Nanobody variants against 2-hydroxychromene-2-carboxylate isomerase

A binder at this site on 2-hydroxychromene-2-carboxylate isomerase, from Pseudomonadota, faced a mixed chemical problem: covering hydrophobic side chains on helices and a neighboring loop while accommodating the charged and polar groups among them. All structures and binding changes here were computed, coming from a prediction model's assessment of each variant's interface rather than from measurement.

Target sequence: MPAKTLEFIFDLVSPNAYLAWWPMKDMLARTGATLEITPVLLGGMHKLTGNAPPMIRDADVKGKVEYGFLEMRRFVAKHGLDRFALPQPFPFPTMTLQRMLLAVEGAERIALAEHLLVAIFERGLDVTDPAALGADLAAGGFDAAALAEAAQDPAIKQRLADNTAAAVERGAFGIPTWFVGSEMFFGKERLGQIEDELAG

Starting nanobody: EVQLVESGGGVVQPGGSLRLSCAASGFQFGMFGMSWVRQAPGKGPEWVSWISIVSTKTFYADSVKGRFTISRDNSKNTLYLQMNSLRPEDTALYYCATDREGRRPFDSSSQGTLVTVSS

Folding the sequences together gives this model.
């Protein structure tokens, strides 16, 4: 059978997308699956679904927000993700960054996504500082000026909006979300189930 | 409101020890890597140490390696710096930060805690 495709509904703002990224890469190596990244805007998904960031959504359930952070720290320890930390500011705007991801395709999109996840969640890059962002992208071997120009393209702006709406139509309500064909998986804790699907 | 409040500074002789504390509030302390930064009189800020969110990784400036130990207690939202074998060149205002490069975190107006090492 040909290798299956794993589609990742993706927004750089999600710390859980960073956390899942590394064990996901190991899983892709074990299964031989191809990764496809579909950039979306998490804020747009929340608006369309009535969802919200966990800090808002779970605020009225005593202990639940604190447990969510505890589980994230457990995931960090389990997978040896010792460089992970939330950046300052957090949350941070990703509209321009997600448009930059749409400006590239295939392996280059994957490389750019990984570079930015590392820049943000390991190096603490302040993505609201255009000079710092540009310098960091250039240091990673990316054409920062071309990416910034493409992020202003109306067609790319519309594609990000269309991707977001389409993901919601398929049932996505948050990040990280993956698809294997028509099968949807939500949450970094689902990587084992995803691996079973990719192997089957 | 985000607050970082440093304490534990003072006057000590060379070879002495001090333990600094940084009490954090107003943000999810346990989800941020934390740094100590120092600024000697008339000098720019110098990064001292950093610790990861679960304390599995620490880094130190070469000038303090082997003498200083960074630690944290996420249940108390508190960062610590144990400073041993203090030298006159360790004299500085010490403050905590969430930036690995030692930039000031958030809009906090932390005052820092003064360490003076003199004979």
């Amino acid at each position: 059978m040909p290798a299956k495709t794993l589609e990742f509904i993706f927004d750089l703002v999600s710390p859980n997308a960073y956390l899942a990224w590394w064990p996901m890469k190991d899983m892709l190596a074990r299964t031989g699956a191809t990764l496809e990244i579909t950039p979306v805007l998490l804020g747009g998904m929340h608006k369309l679904t009535g969802n919200a960031p966990p800090m808002i959504r779970d605020a009225d359930v005593k202990g639940k927000v604190e447990y969510g952070f505890l589980e994230m720290r457990r995931f960090v320890a389990k997978h040896g993700l010792d460089r992970f930390a939330l950046p300052q500011p957090f949350p941070f705007p990703t509209m321009t960054l997600q448009r930059m991801l749409l400006a590239v395709e295939g392996a280059e999109r994957i490389a750019l996504a990984e570079h930015l996840l590392v820049a943000i969640f390991e190096r603490g890059l302040d993505v609201t500082d255009p000079a710092a962002l540009g310098a960091d992208l250039a240091a990673g071997g990316f054409d920062a000026a071309a990416l910034a120009e493409a992020a202003q393209d109306p067609a790319i702006k519309q594609r990000l909006a269309d991707n977001t709406a389409a993901a919601v139509e398929r049932g996505a309500f948050g990040i990280p979300t993956w698809f294997v064909g028509s099968e949807m998986f939500f949450g970094k804790e689902r990587l084992g189930q995803i691996e079973d699907e990719l192997a089957g | 409101e985000v607050q970082l409040v440093e304490s534990g500074g003072g006057v000590v002789q060379p070879g002495g020890s001090l333990r600094l504390s940084c009490a954090a509030s107003g943000f999810q302390f346990g989800m941020f890597g934390m740094s100590w930064v120092r600024q000697a009189p008339g000098k720019g800020p110098e990064w001292v140490s950093w610790i990861s969110i679960v304390s599995t990784k620490t880094f130190y400036a070469d000038s303090v390696k082997g003498r200083f130990t960074i630690s944290r207690d996420n249940s108390k939202n508190t960062l610590y710096l144990q400073m041993n074998s203090l030298r006159p060149e360790d004299t500085a205002l010490y403050y905590c930060a969430t930036d690995r490069e030692g930039r000031r975190p958030f809009d906090s107006s932390s005052q820092g805690t003064l360490v003076t090492v003199s004979s």

Residues were numbered sequentially along each chain, not by an antibody scheme. Each round mutated the baseline, the best design up to that point.

Round 1 changed binder Ile53 to Leu and Val54 to Thr. Ile53 had rested against target Val76, Phe84 and Ala85, and Val54 against Arg73. The model rated the variant less likely to bind than the start. It found no reliable placement for the nanobody, so contacts could not show whether the altered branching or the added hydroxyl was responsible.

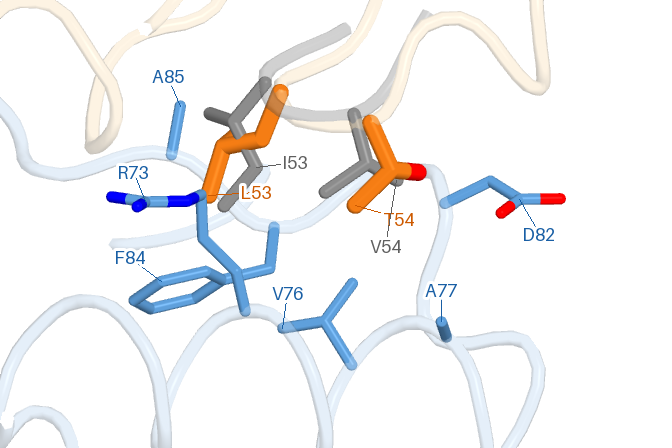
Ile53 to Leu and Val54 to Thr near target Arg73, Val76, Phe84 and Ala85, with old side chains gray, new ones orange and target residues blue. Dashes in these pictures mark polar contacts in a single prediction; the discussion ignores those that don't recur across predictions.

Round 2 changed binder Met31 to Leu. The methionine had nestled among target Phe69, Met72, Arg73, Phe84 and Leu86, its backbone hydrogen-bonded to that of Leu86. Predicted binding became less likely, and the pose was uncertain. Both residues are hydrophobic, so methionine's longer, unbranched shape probably mattered.

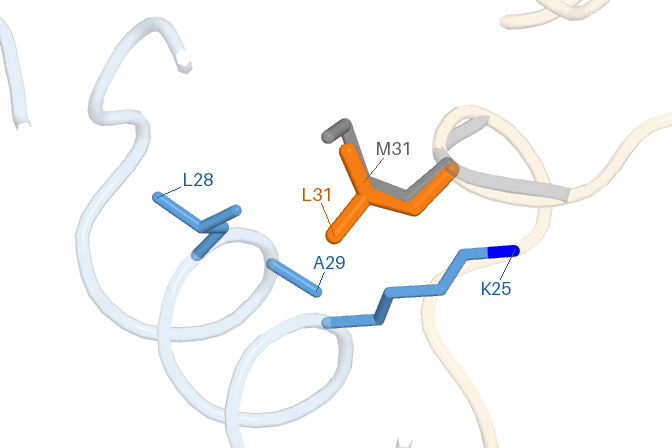
Met31 to Leu, with the old binder overlaid on the new pose and target Lys25, Leu28 and Ala29 drawn.

In round 3, binder Ser52 to Arg accompanied Phe106 to Gln. Ser52 had grazed target Asp82, while Phe106 had lain against Gln88 and made a backbone hydrogen bond to it. This pair was less likely to bind, by the model. Without a trustworthy pose, the effects of the two mutations remained unexplained.

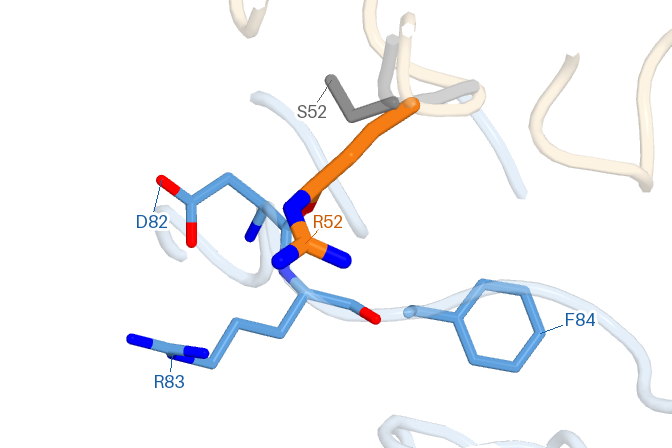
Ser52 to Arg beside target Asp82, Arg83 and Phe84.

Round 4 combined binder Gln28 to Asp with Pro105 to Met. Gln28 had touched target Met55 and Phe69, and Pro105 had only brushed Gln88. The model judged binding less likely and could not settle on a placement. A negative charge beside hydrophobic residues may have been costly, as may the loss of proline's rigidity.

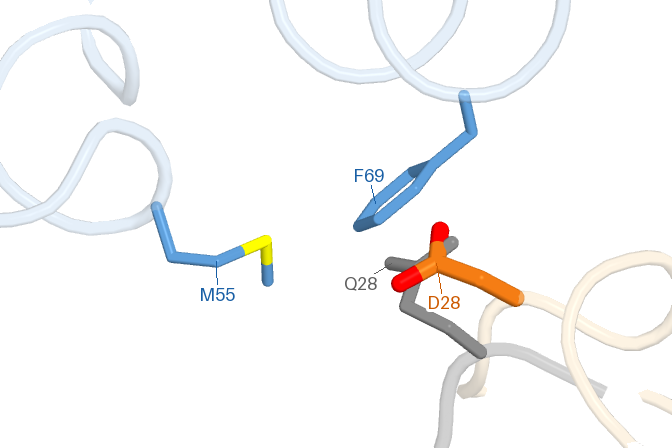
Gln28 to Asp beside target Met55 and Phe69.

Round 5 changed binder Arg104 to Thr and Phe106 to Leu. Both original residues had made backbone hydrogen bonds to target Gln88, against which Phe106 also leaned. The variant came out less likely to bind in the prediction. Its pose was too uncertain to reveal whether those bonds survived.

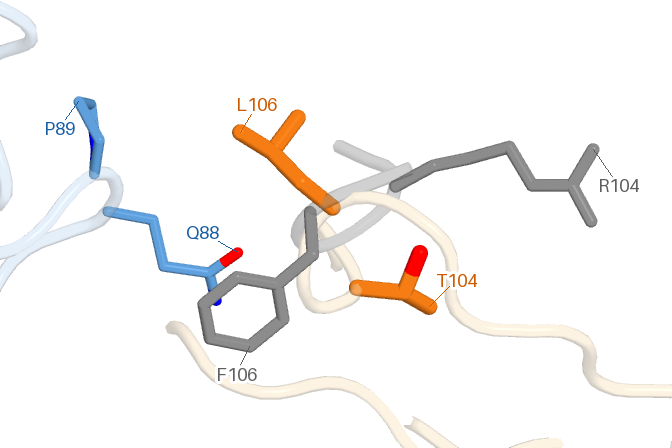
Arg104 to Thr and Phe106 to Leu near target Gln88 and Pro89.

Round 6 paired binder Ile53 to Ser with Phe106 to Leu. Ile53 had contacted target Val76, Phe84 and Ala85, and Phe106 had contacted Gln88. By the model, binding was less likely, leaving the start as the baseline. No dependable pose emerged. Small, polar serine would plausibly cover that hydrophobic patch poorly, though its effect was not isolated.

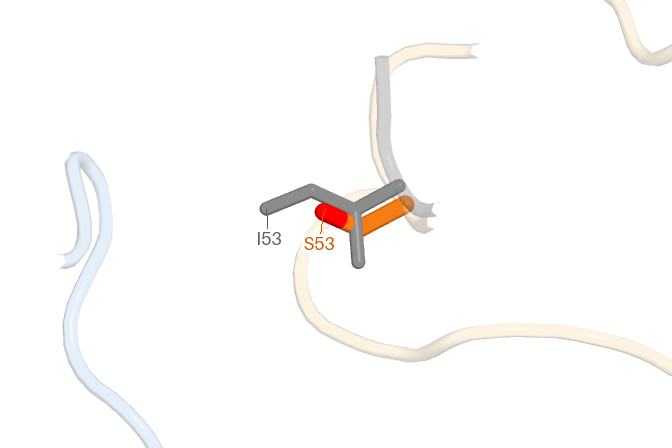
Ile53 to Ser, with the old binder overlaid on the new pose and no target residue within drawing range.

Round 7 changed binder Phe32 to Tyr and Gly33 to Ile. Phe32 had sat against target Leu86, and Gly33 had scarcely reached Ala85. The model found this variant more likely to bind, and it became the baseline. Tyr32 kept Leu86 and added Gln88, while Ile33 packed against Ala85. Elsewhere, binder Arg100 gained a hydrogen bond to the backbone of target Glu122, and binder Lys57 came near the similarly charged target Arg83. Fuller coverage of the target loop probably helped, but the credit belonged to the pair.

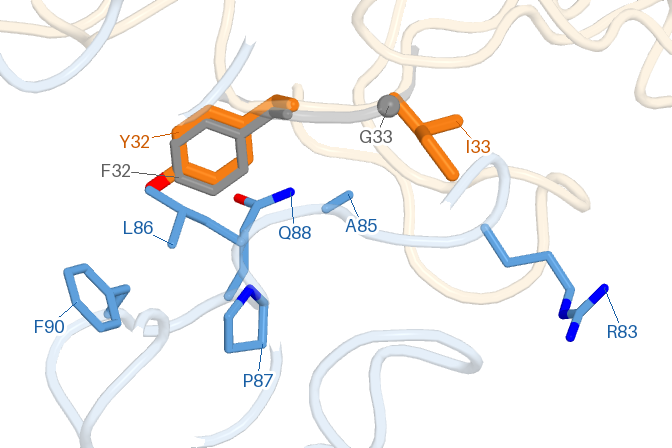
Phe32 to Tyr and Gly33 to Ile along target Ala85, Leu86, Pro87 and Gln88.

Round 8 introduced binder Gln28 to Trp and Lys57 to Arg. In the baseline, Gln28 touched target Phe69, and Lys57 lay against Asp82, near Arg83. Binding became more likely in the model, and both mutations were carried forward. Trp28 spanned target Met55, Phe69 and Phe90, while Arg57 contacted Asp82 and Arg83 despite sharing the latter's charge. Binder Ile53 traded target Val76 for Arg73. The broad indole ring may have suited the hydrophobic patch, although arginine's added contact could also have contributed.

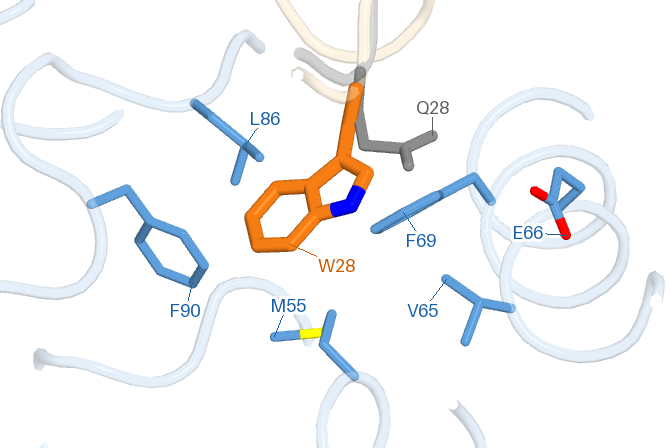
Gln28 to Trp among target Met55, Phe69, Leu86 and Phe90.

Round 9 changed only binder Val54 to Ile, at a position then touching target Arg73 and Val76. The result was more likely to bind, by the model, and became the baseline. Ile54 kept both contacts and reached Ala77, suggesting that one extra carbon filled space along the target helix.

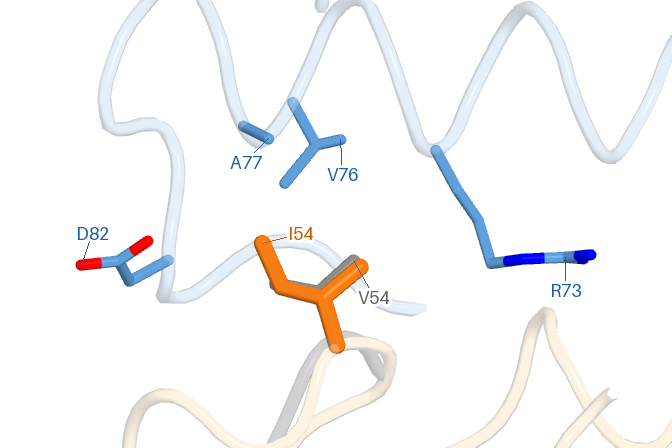
Val54 to Ile near target Arg73, Val76, Ala77 and Asp82.

Round 10 combined binder Trp28 to Tyr with Met31 to Val. In this baseline, Trp28 covered target Met55 and Phe69, and Met31 touched Phe69, Met72, Phe84 and Leu86. The model considered the variant less likely to bind. Tyr28 kept both partners and added Val65. Val31 retained the backbone bond to Leu86 but lost Met72 and Phe84, and binder Thr98 lost its backbone hydrogen bond to target Gln88. Valine was probably too short for the pocket, though the smaller ring at 28 may have shared the blame.

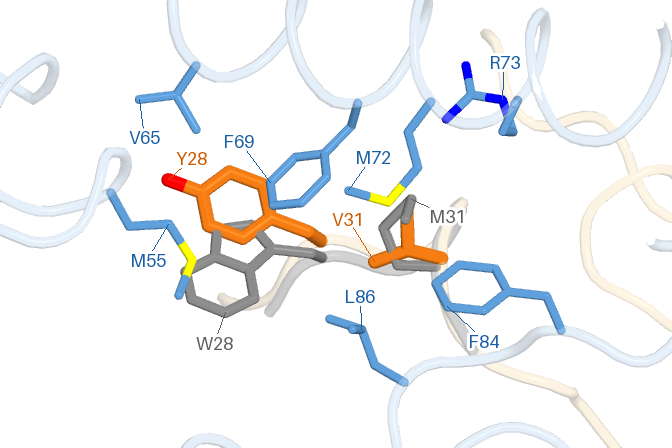
Trp28 to Tyr and Met31 to Val near target Met55, Val65, Phe69, Met72, Phe84 and Leu86.

Round 11 changed binder Gly30 to Ser and Ser52 to Arg, where the old residues had made only glancing contact with target Arg73 and Asp82, respectively. Predicted binding was far less likely. Ser30 did hydrogen-bond to Arg73, and Arg52 bonded to the Asp82 backbone while lying against Asp82 and Arg83. However, binder Ile33 and Ile53 both lost target Ala85, and binder Thr56 lost its hydrogen bond to Asp82. The new interactions seemed to displace more valuable ones.

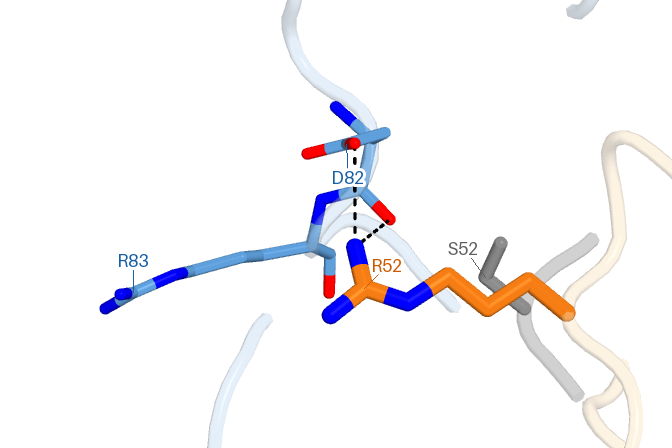
Ser52 to Arg beside target Asp82 and Arg83.

Round 12 changed binder Phe106 to Arg, replacing a residue that had rested on target Gln88. The variant was about as likely to bind, by the model, and the baseline stayed. Arg106 found no consistent partner, binder Pro105 lost its contact with Gln88, and binder Asn74 gained one with target Arg73. The phenyl ring therefore appeared dispensable in this background.

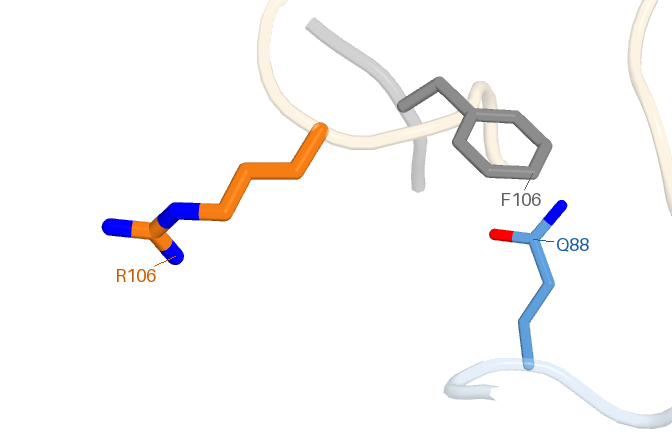
Phe106 to Arg near target Gln88.

In round 13, the mutation was binder Ile54 to Ala. Isoleucine had covered target Arg73, Val76 and Ala77. The model made binding less likely. Ala54 reached only Arg73, supporting the inference that hydrophobic bulk helped here. Binder Arg57 also left target Arg83, and Thr98 lost its backbone bond to target Gln88. Gains elsewhere, including a hydrogen bond from binder Tyr32 to the backbone of target Pro87, evidently did not compensate.

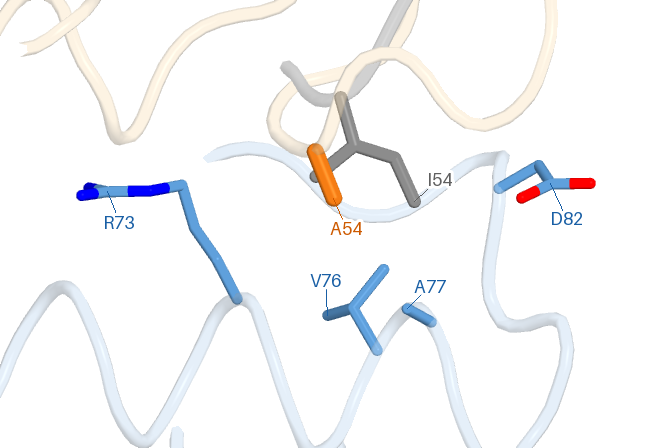
Ile54 to Ala near target Arg73, Val76, Ala77 and Asp82.

Round 14 paired binder Met31 to Leu with Arg57 to His. Met31 had sat among target Phe69, Met72, Phe84 and Leu86, and Arg57 against Asp82 and Arg83. This design was far less likely to bind in the prediction. Leu31 kept the backbone bond but lost Phe84, and His57 touched only Asp82. Binder Trp28 and Asn74 picked up target Leu86 and Arg73, respectively. Reduced reach at either mutated position could have explained the drop, and round 2 had already implicated leucine.

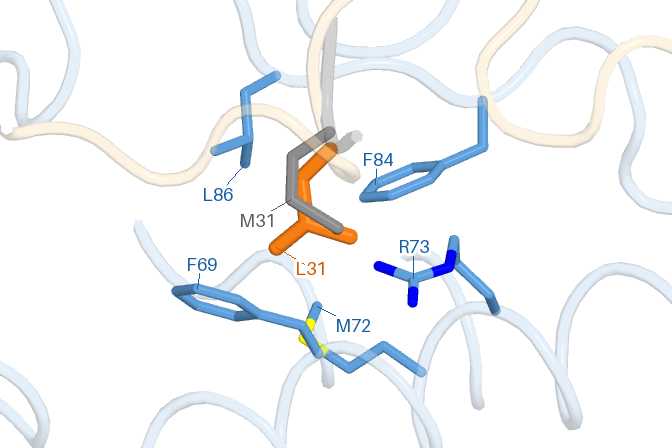
Met31 to Leu among target Phe69, Met72, Arg73, Phe84 and Leu86.

Round 15 combined binder Trp28 to Tyr with Ile53 to Met. Trp28 had covered target Met55 and Phe69, and Ile53 had touched Phe84 and Ala85. The model rated binding far less likely. Tyr28 again added Val65, while Met53 kept Phe84 but exchanged Ala85 for Arg73 and Val76. Target Gln88 lost its packing with binder Tyr32 and Pro105 and its backbone bond with Thr98. The pair may have loosened the hold on the target loop.

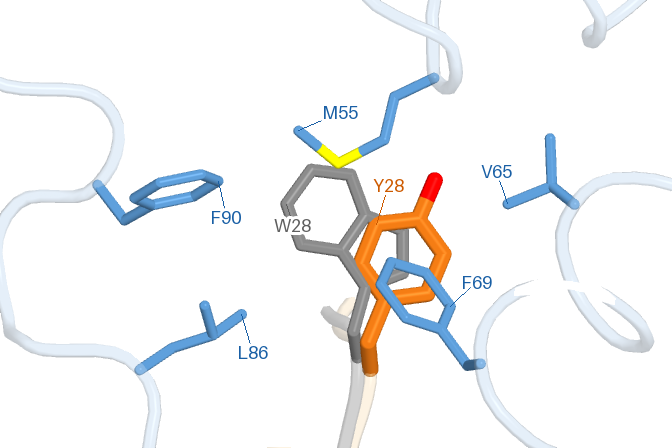
Trp28 to Tyr near target Met55, Val65, Phe69, Leu86 and Phe90.

The best design overall came from round 9 and carried Gln28 to Trp, Phe32 to Tyr, Gly33 to Ile, Val54 to Ile and Lys57 to Arg. By the model, it was far more likely to bind than the start, with moderate confidence in its interface.

Final nanobody: EVQLVESGGGVVQPGGSLRLSCAASGFWFGMYIMSWVRQAPGKGPEWVSWISIISTRTFYADSVKGRFTISRDNSKNTLYLQMNSLRPEDTALYYCATDREGRRPFDSSSQGTLVTVSS

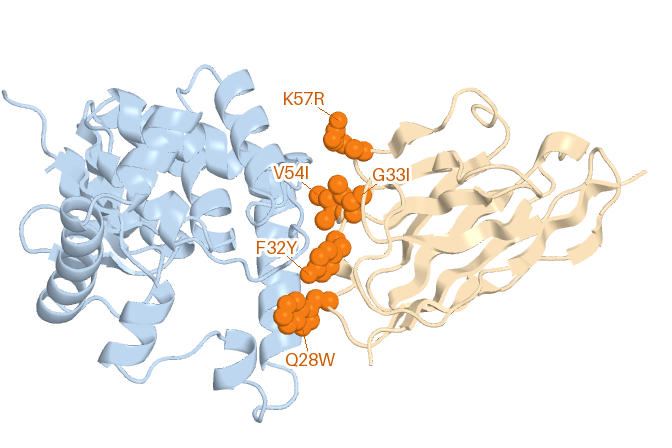
The whole final complex, with the target pale blue, the binder pale orange and side chains differing from the start as orange spheres.

The predictions favored a binder with closely fitted hydrophobic side chains. Single mutations gave the clearest evidence: flexible methionine at 31, reaching target Met72 and Phe84, and isoleucine at 54, covering Arg73, Val76 and Ala77. Paired mutations supported tryptophan at 28 over target Met55 and Phe69, tyrosine at 32 against Leu86 and Gln88, isoleucines at 33 and 53 around Ala85, and arginine at 57 beside Asp82 and Arg83. Hydrogen bonds from binder Thr56, Thr98 and Arg100 to target Asp82, Gln88 and Glu122, respectively, completed the interface, while position 106 tolerated arginine.

The predictions argued against leucine at 31 and a smaller residue at 54. Less directly, they disfavored valine at 31, arginine at 52, replacing Ile53, and tyrosine or aspartate at 28. New contacts were a poor trade when they came with a weaker predicted hold on target Ala85 and its loop.